Side-chain substitutions in a minibinder against a DsbD N-terminal domain protein

The target is the thiol:disulfide interchange protein DsbD N-terminal domain-containing protein from Fluviicola.

Target sequence: MRKLLFLCSFLLLGSSLFAQDRVKWDFSYNPTTKEIQLKASISEGWHLYSQYINNTIGPVPTTFTFTENPNVKFEGEVKEPKAIHEYDENFEAALDFFKSEVIFSRKVAKAKSGEVIKGYVTFMVCNEVMCLPPVDIDFTITIP

Starting binder sequence: DAEIDRLTRIYVEAATPEERERLEAVGPEAVRAQVELEAFYLRPGLPSLSEEELKEIFAPSVPTFLARQ

Structure prediction before any mutation:
Amino acid sequence: MRKLLFLCSFLLLGSSLFAQDRVKWDFSYNPTTKEIQLKASISEGWHLYSQYINNTIGPVPTTFTFTENPNVKFEGEVKEPKAIHEYDENFEAALDFFKSEVIFSRKVAKAKSGEVIKGYVTFMVCNEVMCLPPVDIDFTITIP
Amino acid sequence: DAEIDRLTRIYVEAATPEERERLEAVGPEAVRAQVELEAFYLRPGLPSLSEEELKEIFAPSVPTFLARQ
């Protein structure tokens, strides 16, 4: 959809209610730590949920789904920093979430230069008055 | 419910032609259930959203929903 509006401009302007515009994702590999970094920059007034929430009616937790690649081995699961634990009016529950910025990471145990890590993130964001429906954002990370 | 009927129309209108064919294949009951869930997510802010704003919200949601069908 947004990609198909290419004719609208090679110029910026993302002041919209698309959920993917409330969170700017940056996907990269850190060769020093040998981790992929899955960074979310979160718009002021919005919050993004932890991977580890247990609420049947919502929100949708952040989930990373990786395409199988036999040439890439990870060490463990995706890690997240300590989340904010506060009452969330949207779901009438104390929930774990992030504001401003969060970097999720996953250690790469084995991958040769040129290997490609693909997948998608599923996420939901809320402000004080609404939650946007969950969306998927694809990622592709090439090991340098 | 007239509100859900309206939101379902807008949801379908936010989809691409290819996505609309897939929504038809999924079936009207499943699409309506998804719209009800998304209306629940939007609820406190829902009355203040224009049709254009709803299309912006729904557009990325359609392919996400379809990917799970």

Every structure and change in binding described here is a computed prediction, not a measurement.

Round 1. The substitution is A to F at position 15, in a binder loop where alanine makes no steady contact with the target. The variant is a poorer predicted binder than the starting design, which remains the current lead. Phenylalanine finds no steady partner either, so the contacts do not explain the loss.

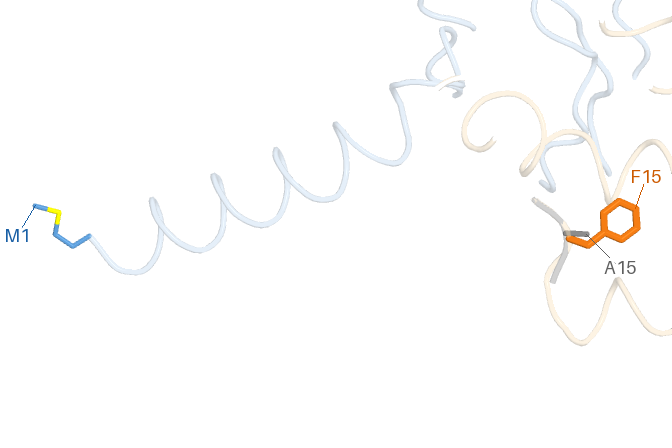
A to F at position 15 is shown with target M1, with the old side chain in gray, the new one in orange and the target in blue. These views use one predicted model apiece and draw its polar contacts as dashes; only those that persist from model to model count as bonds in the text.

Round 2. In the binder's third helix, E38 rests against target P133. Changing E to D at position 38 gives a better predicted binder, which becomes the current lead. Aspartate still touches P133, and binder L42 now packs against target L132. Aspartate has the same charge as glutamate but is one carbon shorter, which may let the helix settle more closely against this target loop.

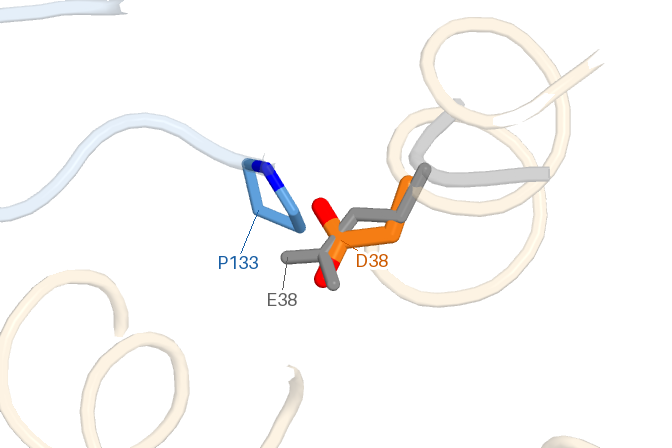
E to D at position 38 is shown beside target P133.

Round 3. The newly placed D38, in contact with target P133, is replaced in turn: D to M at position 38. This is a poorer predicted binder than the current lead, so aspartate stays. Methionine keeps the P133 contact, and binder E53 and I57 reach target L17, but binder L42 leaves target L132. A longer side chain may undo the fit that aspartate allows.

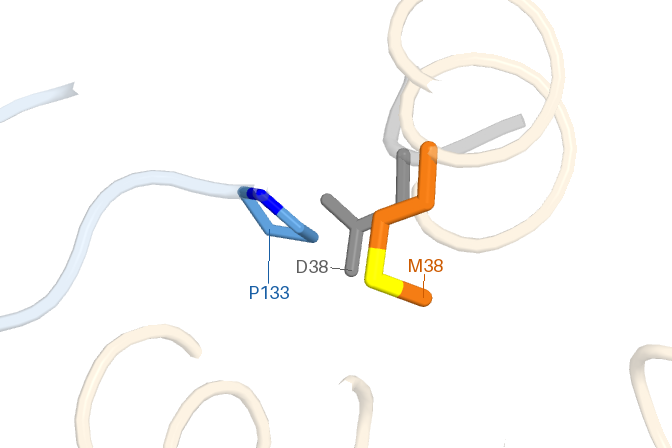
D to M at position 38 appears with target P133.

Round 4. The substitution L to V at position 49 alters a binder loop residue that lies against target M130. The variant is neither a better nor a poorer predicted binder, and leucine is retained. Valine also touches M130, although binder L42 loses target L132. A smaller hydrophobic side chain seems sufficient beside the flexible methionine.

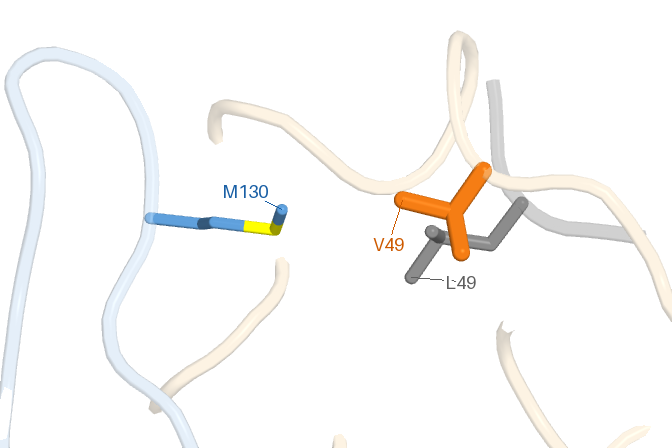
L to V at position 49 is drawn next to target M130.

Round 5. In the binder's fourth helix, T64 packs against target V135 and D136 and hydrogen bonds to the D136 backbone. With T to I at position 64, the design is a far poorer predicted binder and is set aside. It cannot be placed reliably on the target. Isoleucine is branched like threonine but is larger and has no hydroxyl, suggesting that the hydrogen bond, the compact size or both matter here.

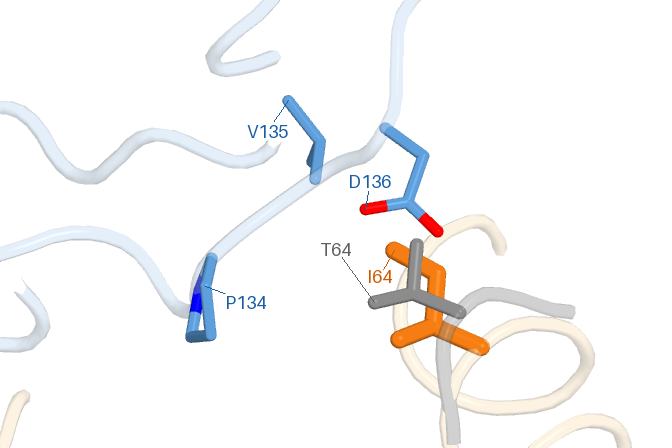
T to I at position 64 is shown with target P134, V135 and D136.

Round 6. Binder I57, also in the fourth helix, contacts target L132 and P133. The substitution I to Y at position 57 makes a much poorer predicted binder, leaving the current lead unchanged. No dependable arrangement of the complex emerges. A long aromatic side chain with a polar tip may fit badly on the nonpolar patch that isoleucine covers.

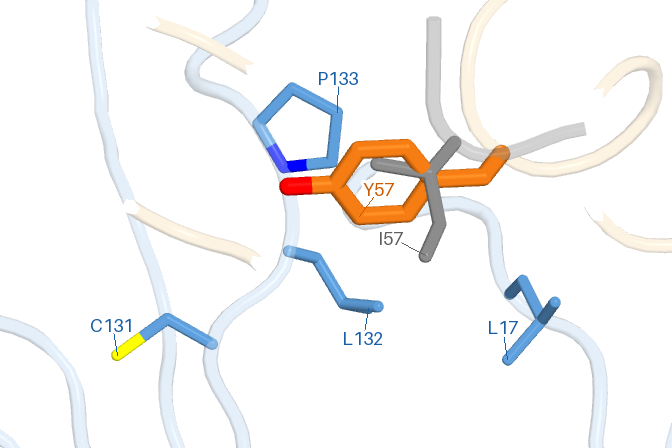
I to Y at position 57 appears among target L17, C131, L132 and P133.

Round 7. The substitution is L to E at position 37, a site in the binder's third helix with no steady target contact. The result is a better predicted binder, and E37 joins D38 in the current lead. Glutamate makes no steady contact itself, but binder L42 now touches target P133 as well as L132. The benefit is probably indirect, perhaps a small shift in how the helix sits.

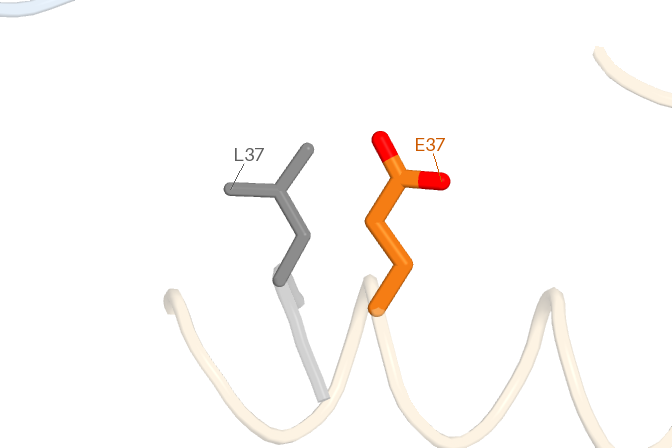
L to E at position 37 is shown with no target residue near enough to draw.

Round 8. Changing D to P at position 38 replaces the aspartate that meets target P133. The variant is a far poorer predicted binder and is dropped. Its position on the target is uncertain. Proline lacks the backbone NH used in helical hydrogen bonding, so it may distort the third helix just ahead of binder Y41 and L42.

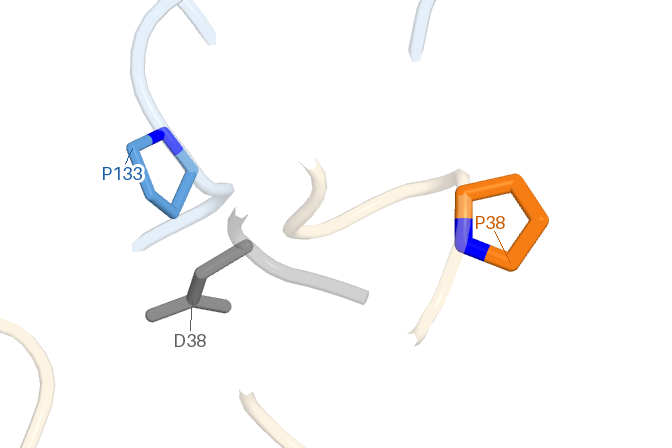
D to P at position 38 is overlaid on the earlier design's pose, beside target P133.

Round 9. The same aspartate, still against target P133, undergoes the substitution D to F at position 38. A poorer predicted binder results, and D38 is kept. Phenylalanine touches P133 and binder R68 gains a hydrogen bond to target T122, but binder L42 loses both target L132 and P133. As with methionine, extra bulk may preserve the local contact while disturbing the packing one helical turn away.

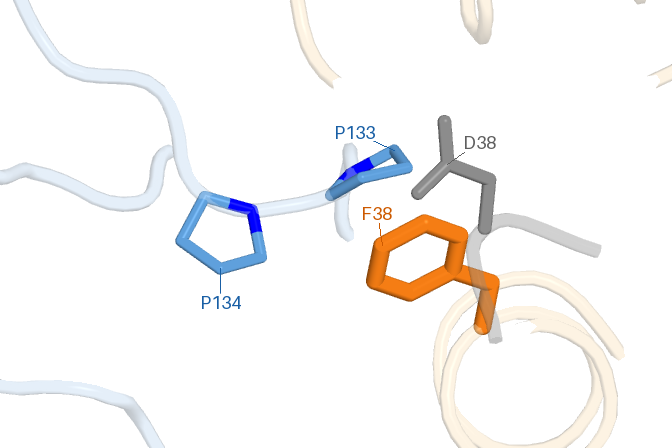
D to F at position 38 is drawn with target P133 and P134.

Round 10. Binder L42, in the third helix, lies across target L132 and P133. The substitution L to E at position 42 yields a much poorer predicted binder, which is not carried forward. The prediction settles on no reliable binding arrangement. A likely reason is that glutamate would have to shed water to sit against two nonpolar residues that offer its charge no partner.

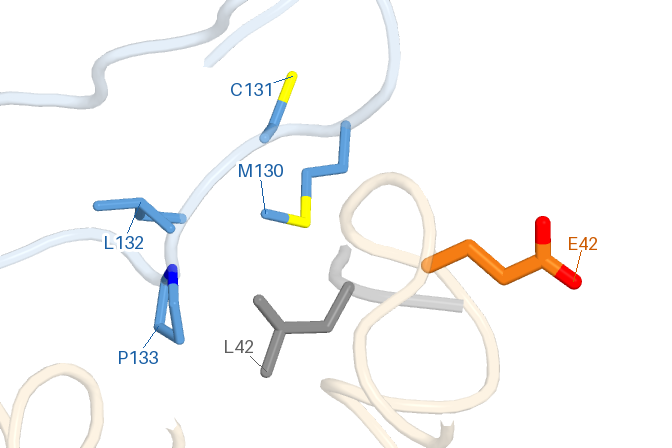
L to E at position 42 is laid onto the earlier design's pose, with target M130, C131, L132 and P133.

Round 11. The substitution L to A at position 42 shortens the side chain that touches target L132 and P133. This variant is a far poorer predicted binder, so leucine remains. Alanine only grazes target M130 and C131, while binder I57 picks up a contact with M130. Being nonpolar is apparently not enough at this site, since a methyl group cannot fill the space that leucine occupies.

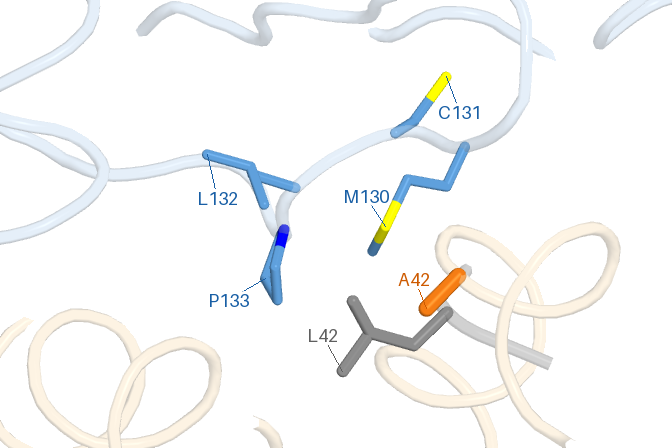
L to A at position 42 is shown with target M130, C131, L132 and P133.

Round 12. Binder Y41, in the third helix, packs against target M124, C131 and P134, and its backbone hydrogen bonds to that of C131. Changing Y to A at position 41 produces a much poorer predicted binder, and tyrosine is retained. The variant has no well-defined placement on the target. Alanine could in principle make the same backbone bond, so the loss points to the ring's broad packing surface as an anchor.

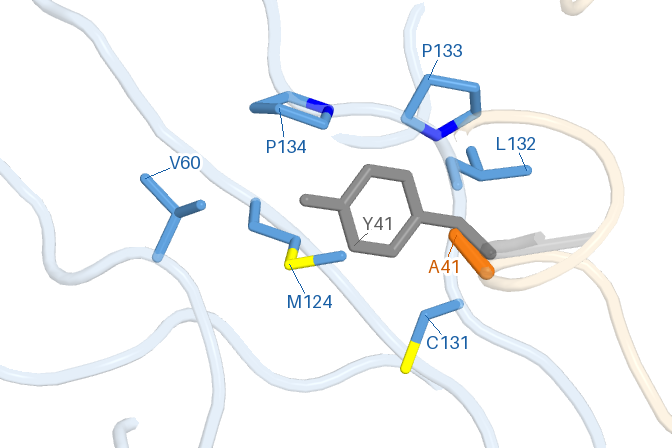
Y to A at position 41 appears with target V60, M124, C131, L132, P133 and P134.

Round 13. The substitution G to L at position 45 adds a side chain where the binder's third helix only brushes target V129 and M130. The design is a far poorer predicted binder and is discarded. Leucine packs against both residues, and binder R43, E53 and E56 gain contacts with target N90, L17 and F18, respectively. However, binder L42 loses target L132 and P133, and binder L49 loses target M130. The added bulk seems to push the binder into a less favorable position.

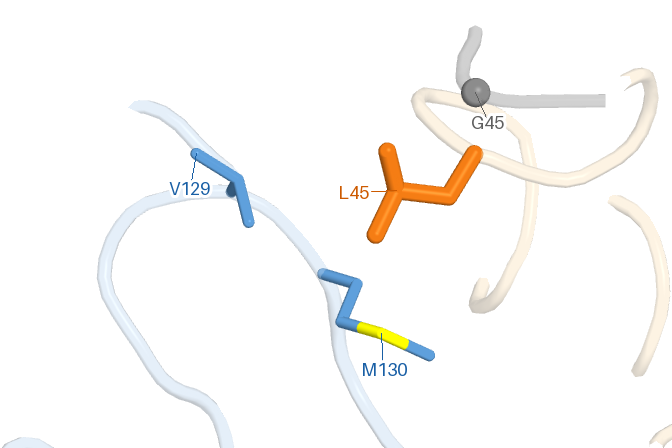
G to L at position 45 is drawn beside target V129 and M130.

Round 14. Changing I to L at position 57 exchanges the side chain on target L132 and P133 for its isomer. The outcome is a much poorer predicted binder, so isoleucine stays. The modelled complex is too uncertain to assign contacts. Because leucine preserves size and hydrophobicity, this result and the one for tyrosine suggest that the site depends on isoleucine's particular shape, branched close to the backbone.

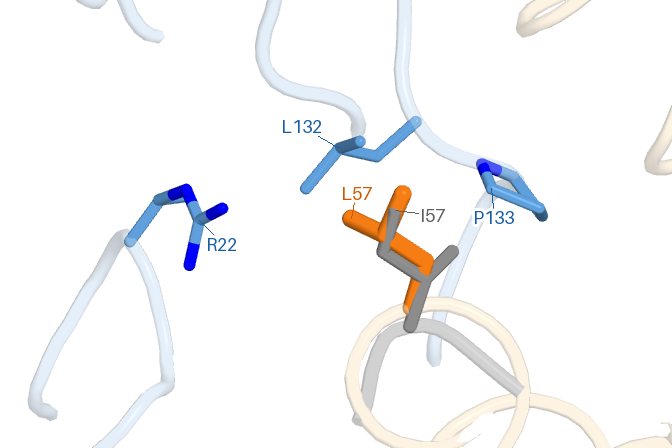
I to L at position 57 is superimposed on the earlier design's pose, with target R22, L132 and P133.

Round 15. The substitution L to K at position 42 puts a positive charge where leucine meets target L132 and P133. Lysine makes the design a far poorer predicted binder, and the current lead stands. No trustworthy docking arrangement is found. Together with glutamate and alanine, this suggests that the site needs nonpolar bulk and accommodates neither charge.

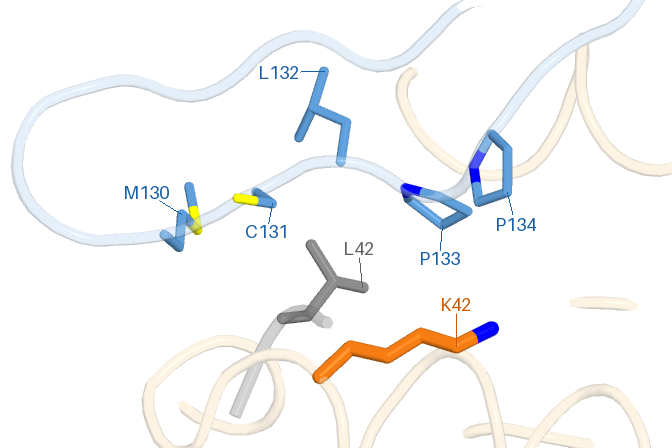
L to K at position 42 is laid onto the earlier design's pose, with target M130, C131, L132, P133 and P134.

Round 16. Binder P44, in the third helix, touches target V129. With P to R at position 44, the design is a better predicted binder and becomes the current lead, keeping E37 and D38. Arginine packs against target E89 and V129 and hydrogen bonds to target N90 and the backbones of E128 and V129. Binder S61 gains a contact with target P133, while binder L42 loses L132 and P133. Arginine's reach and its hydrogen bond donors probably help by bridging two target loops, though removing proline may also relax the helix.

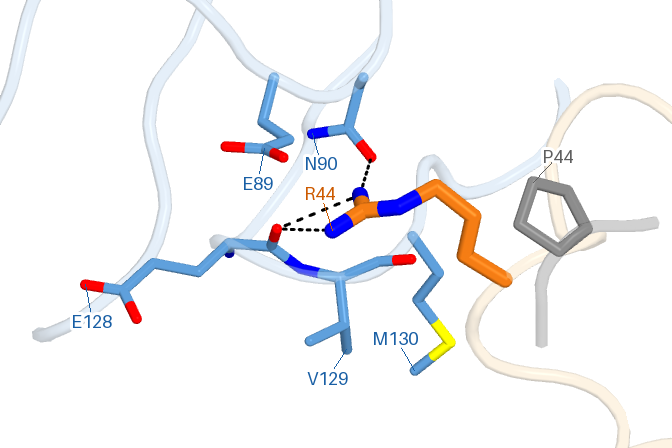
P to R at position 44 is shown among target E89, N90, E128, V129 and M130.

Round 17. In the current lead, the backbone of binder G45 hydrogen bonds to that of target V129. The substitution G to F at position 45 gives a far poorer predicted binder, and glycine is kept. Phenylalanine lies against target V129 and M130, but the backbone bond disappears. Binder R44 trades its packing against target E89 for a hydrogen bond to that residue's backbone, and binder S61 leaves target P133. As with leucine, a large side chain probably prevents the close approach that glycine permits.

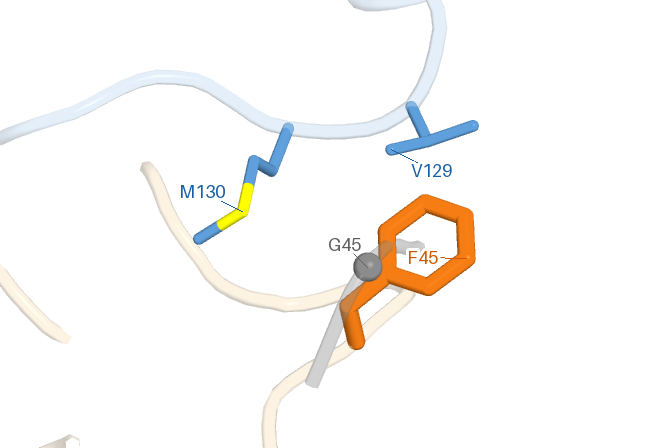
G to F at position 45 appears beside target V129 and M130.

Round 18. The substitution A to R at position 30 falls in a part of the binder's third helix with no steady target contact. The variant is about as good a predicted binder as the current lead and is not adopted. Arginine also makes no steady contact, so the site probably lies too far from the interface for this change to matter.

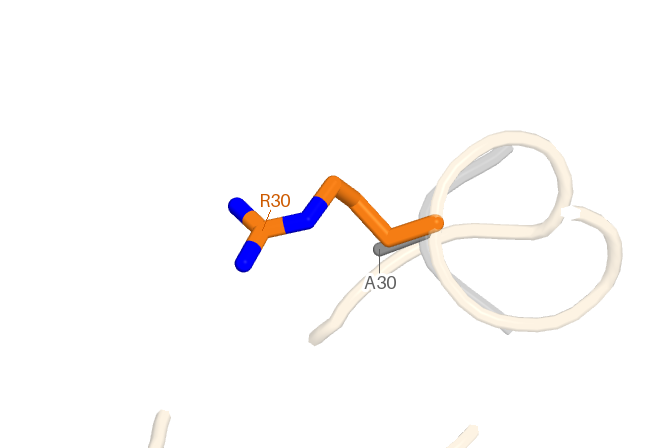
A to R at position 30 is shown with no target residue close enough to include.

The best design overall carries L to E at position 37, E to D at position 38 and P to R at position 44. It is a far better predicted binder than the starting design, and its interface is modelled with confidence.

Final binder sequence: DAEIDRLTRIYVEAATPEERERLEAVGPEAVRAQVEEDAFYLRRGLPSLSEEELKEIFAPSVPTFLARQ

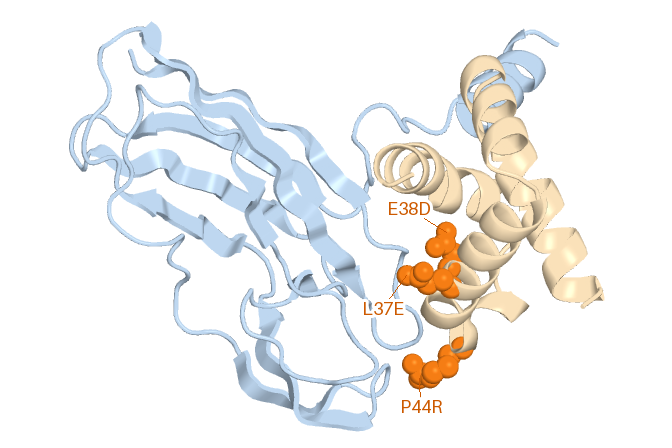
The whole final complex shows the target in pale blue and the binder in pale orange, with side chains that differ from the start as orange spheres.

The predictions favor a binder whose third and fourth helices follow the target from V129 to D136. On the third helix, they favor the aromatic ring of Y41 against target M124, C131 and P134, glycine at position 45 for a backbone bond to target V129, and a long hydrogen bond donor, R44, reaching target N90 and E128. Short aspartate does best of the residues tried at binder position 38, and glutamate at position 37 appears to help indirectly. Leucine is preferred at position 42, although its alternatives are tested only before R44 arrives and its steady contacts are absent from the final model.

On the fourth helix, the predictions favor the branched shape of I57 against target L132 and P133, and the small, hydroxyl-bearing T64 at target V135 and D136. In the preceding binder loop, either leucine or valine at position 49 suits target M130. Binder R43, P60, S61 and R68 also make contacts, the last a salt bridge to target D136, but no substitution tests them.

The changes to avoid, by these predictions, are bulk at binder positions 38 and 45, proline at 38, charge at 42, truncation to alanine at 41 or 42, and even modest changes of shape or chemistry at 57 and 64. New contacts appear to help only when the two backbones can still fit closely together.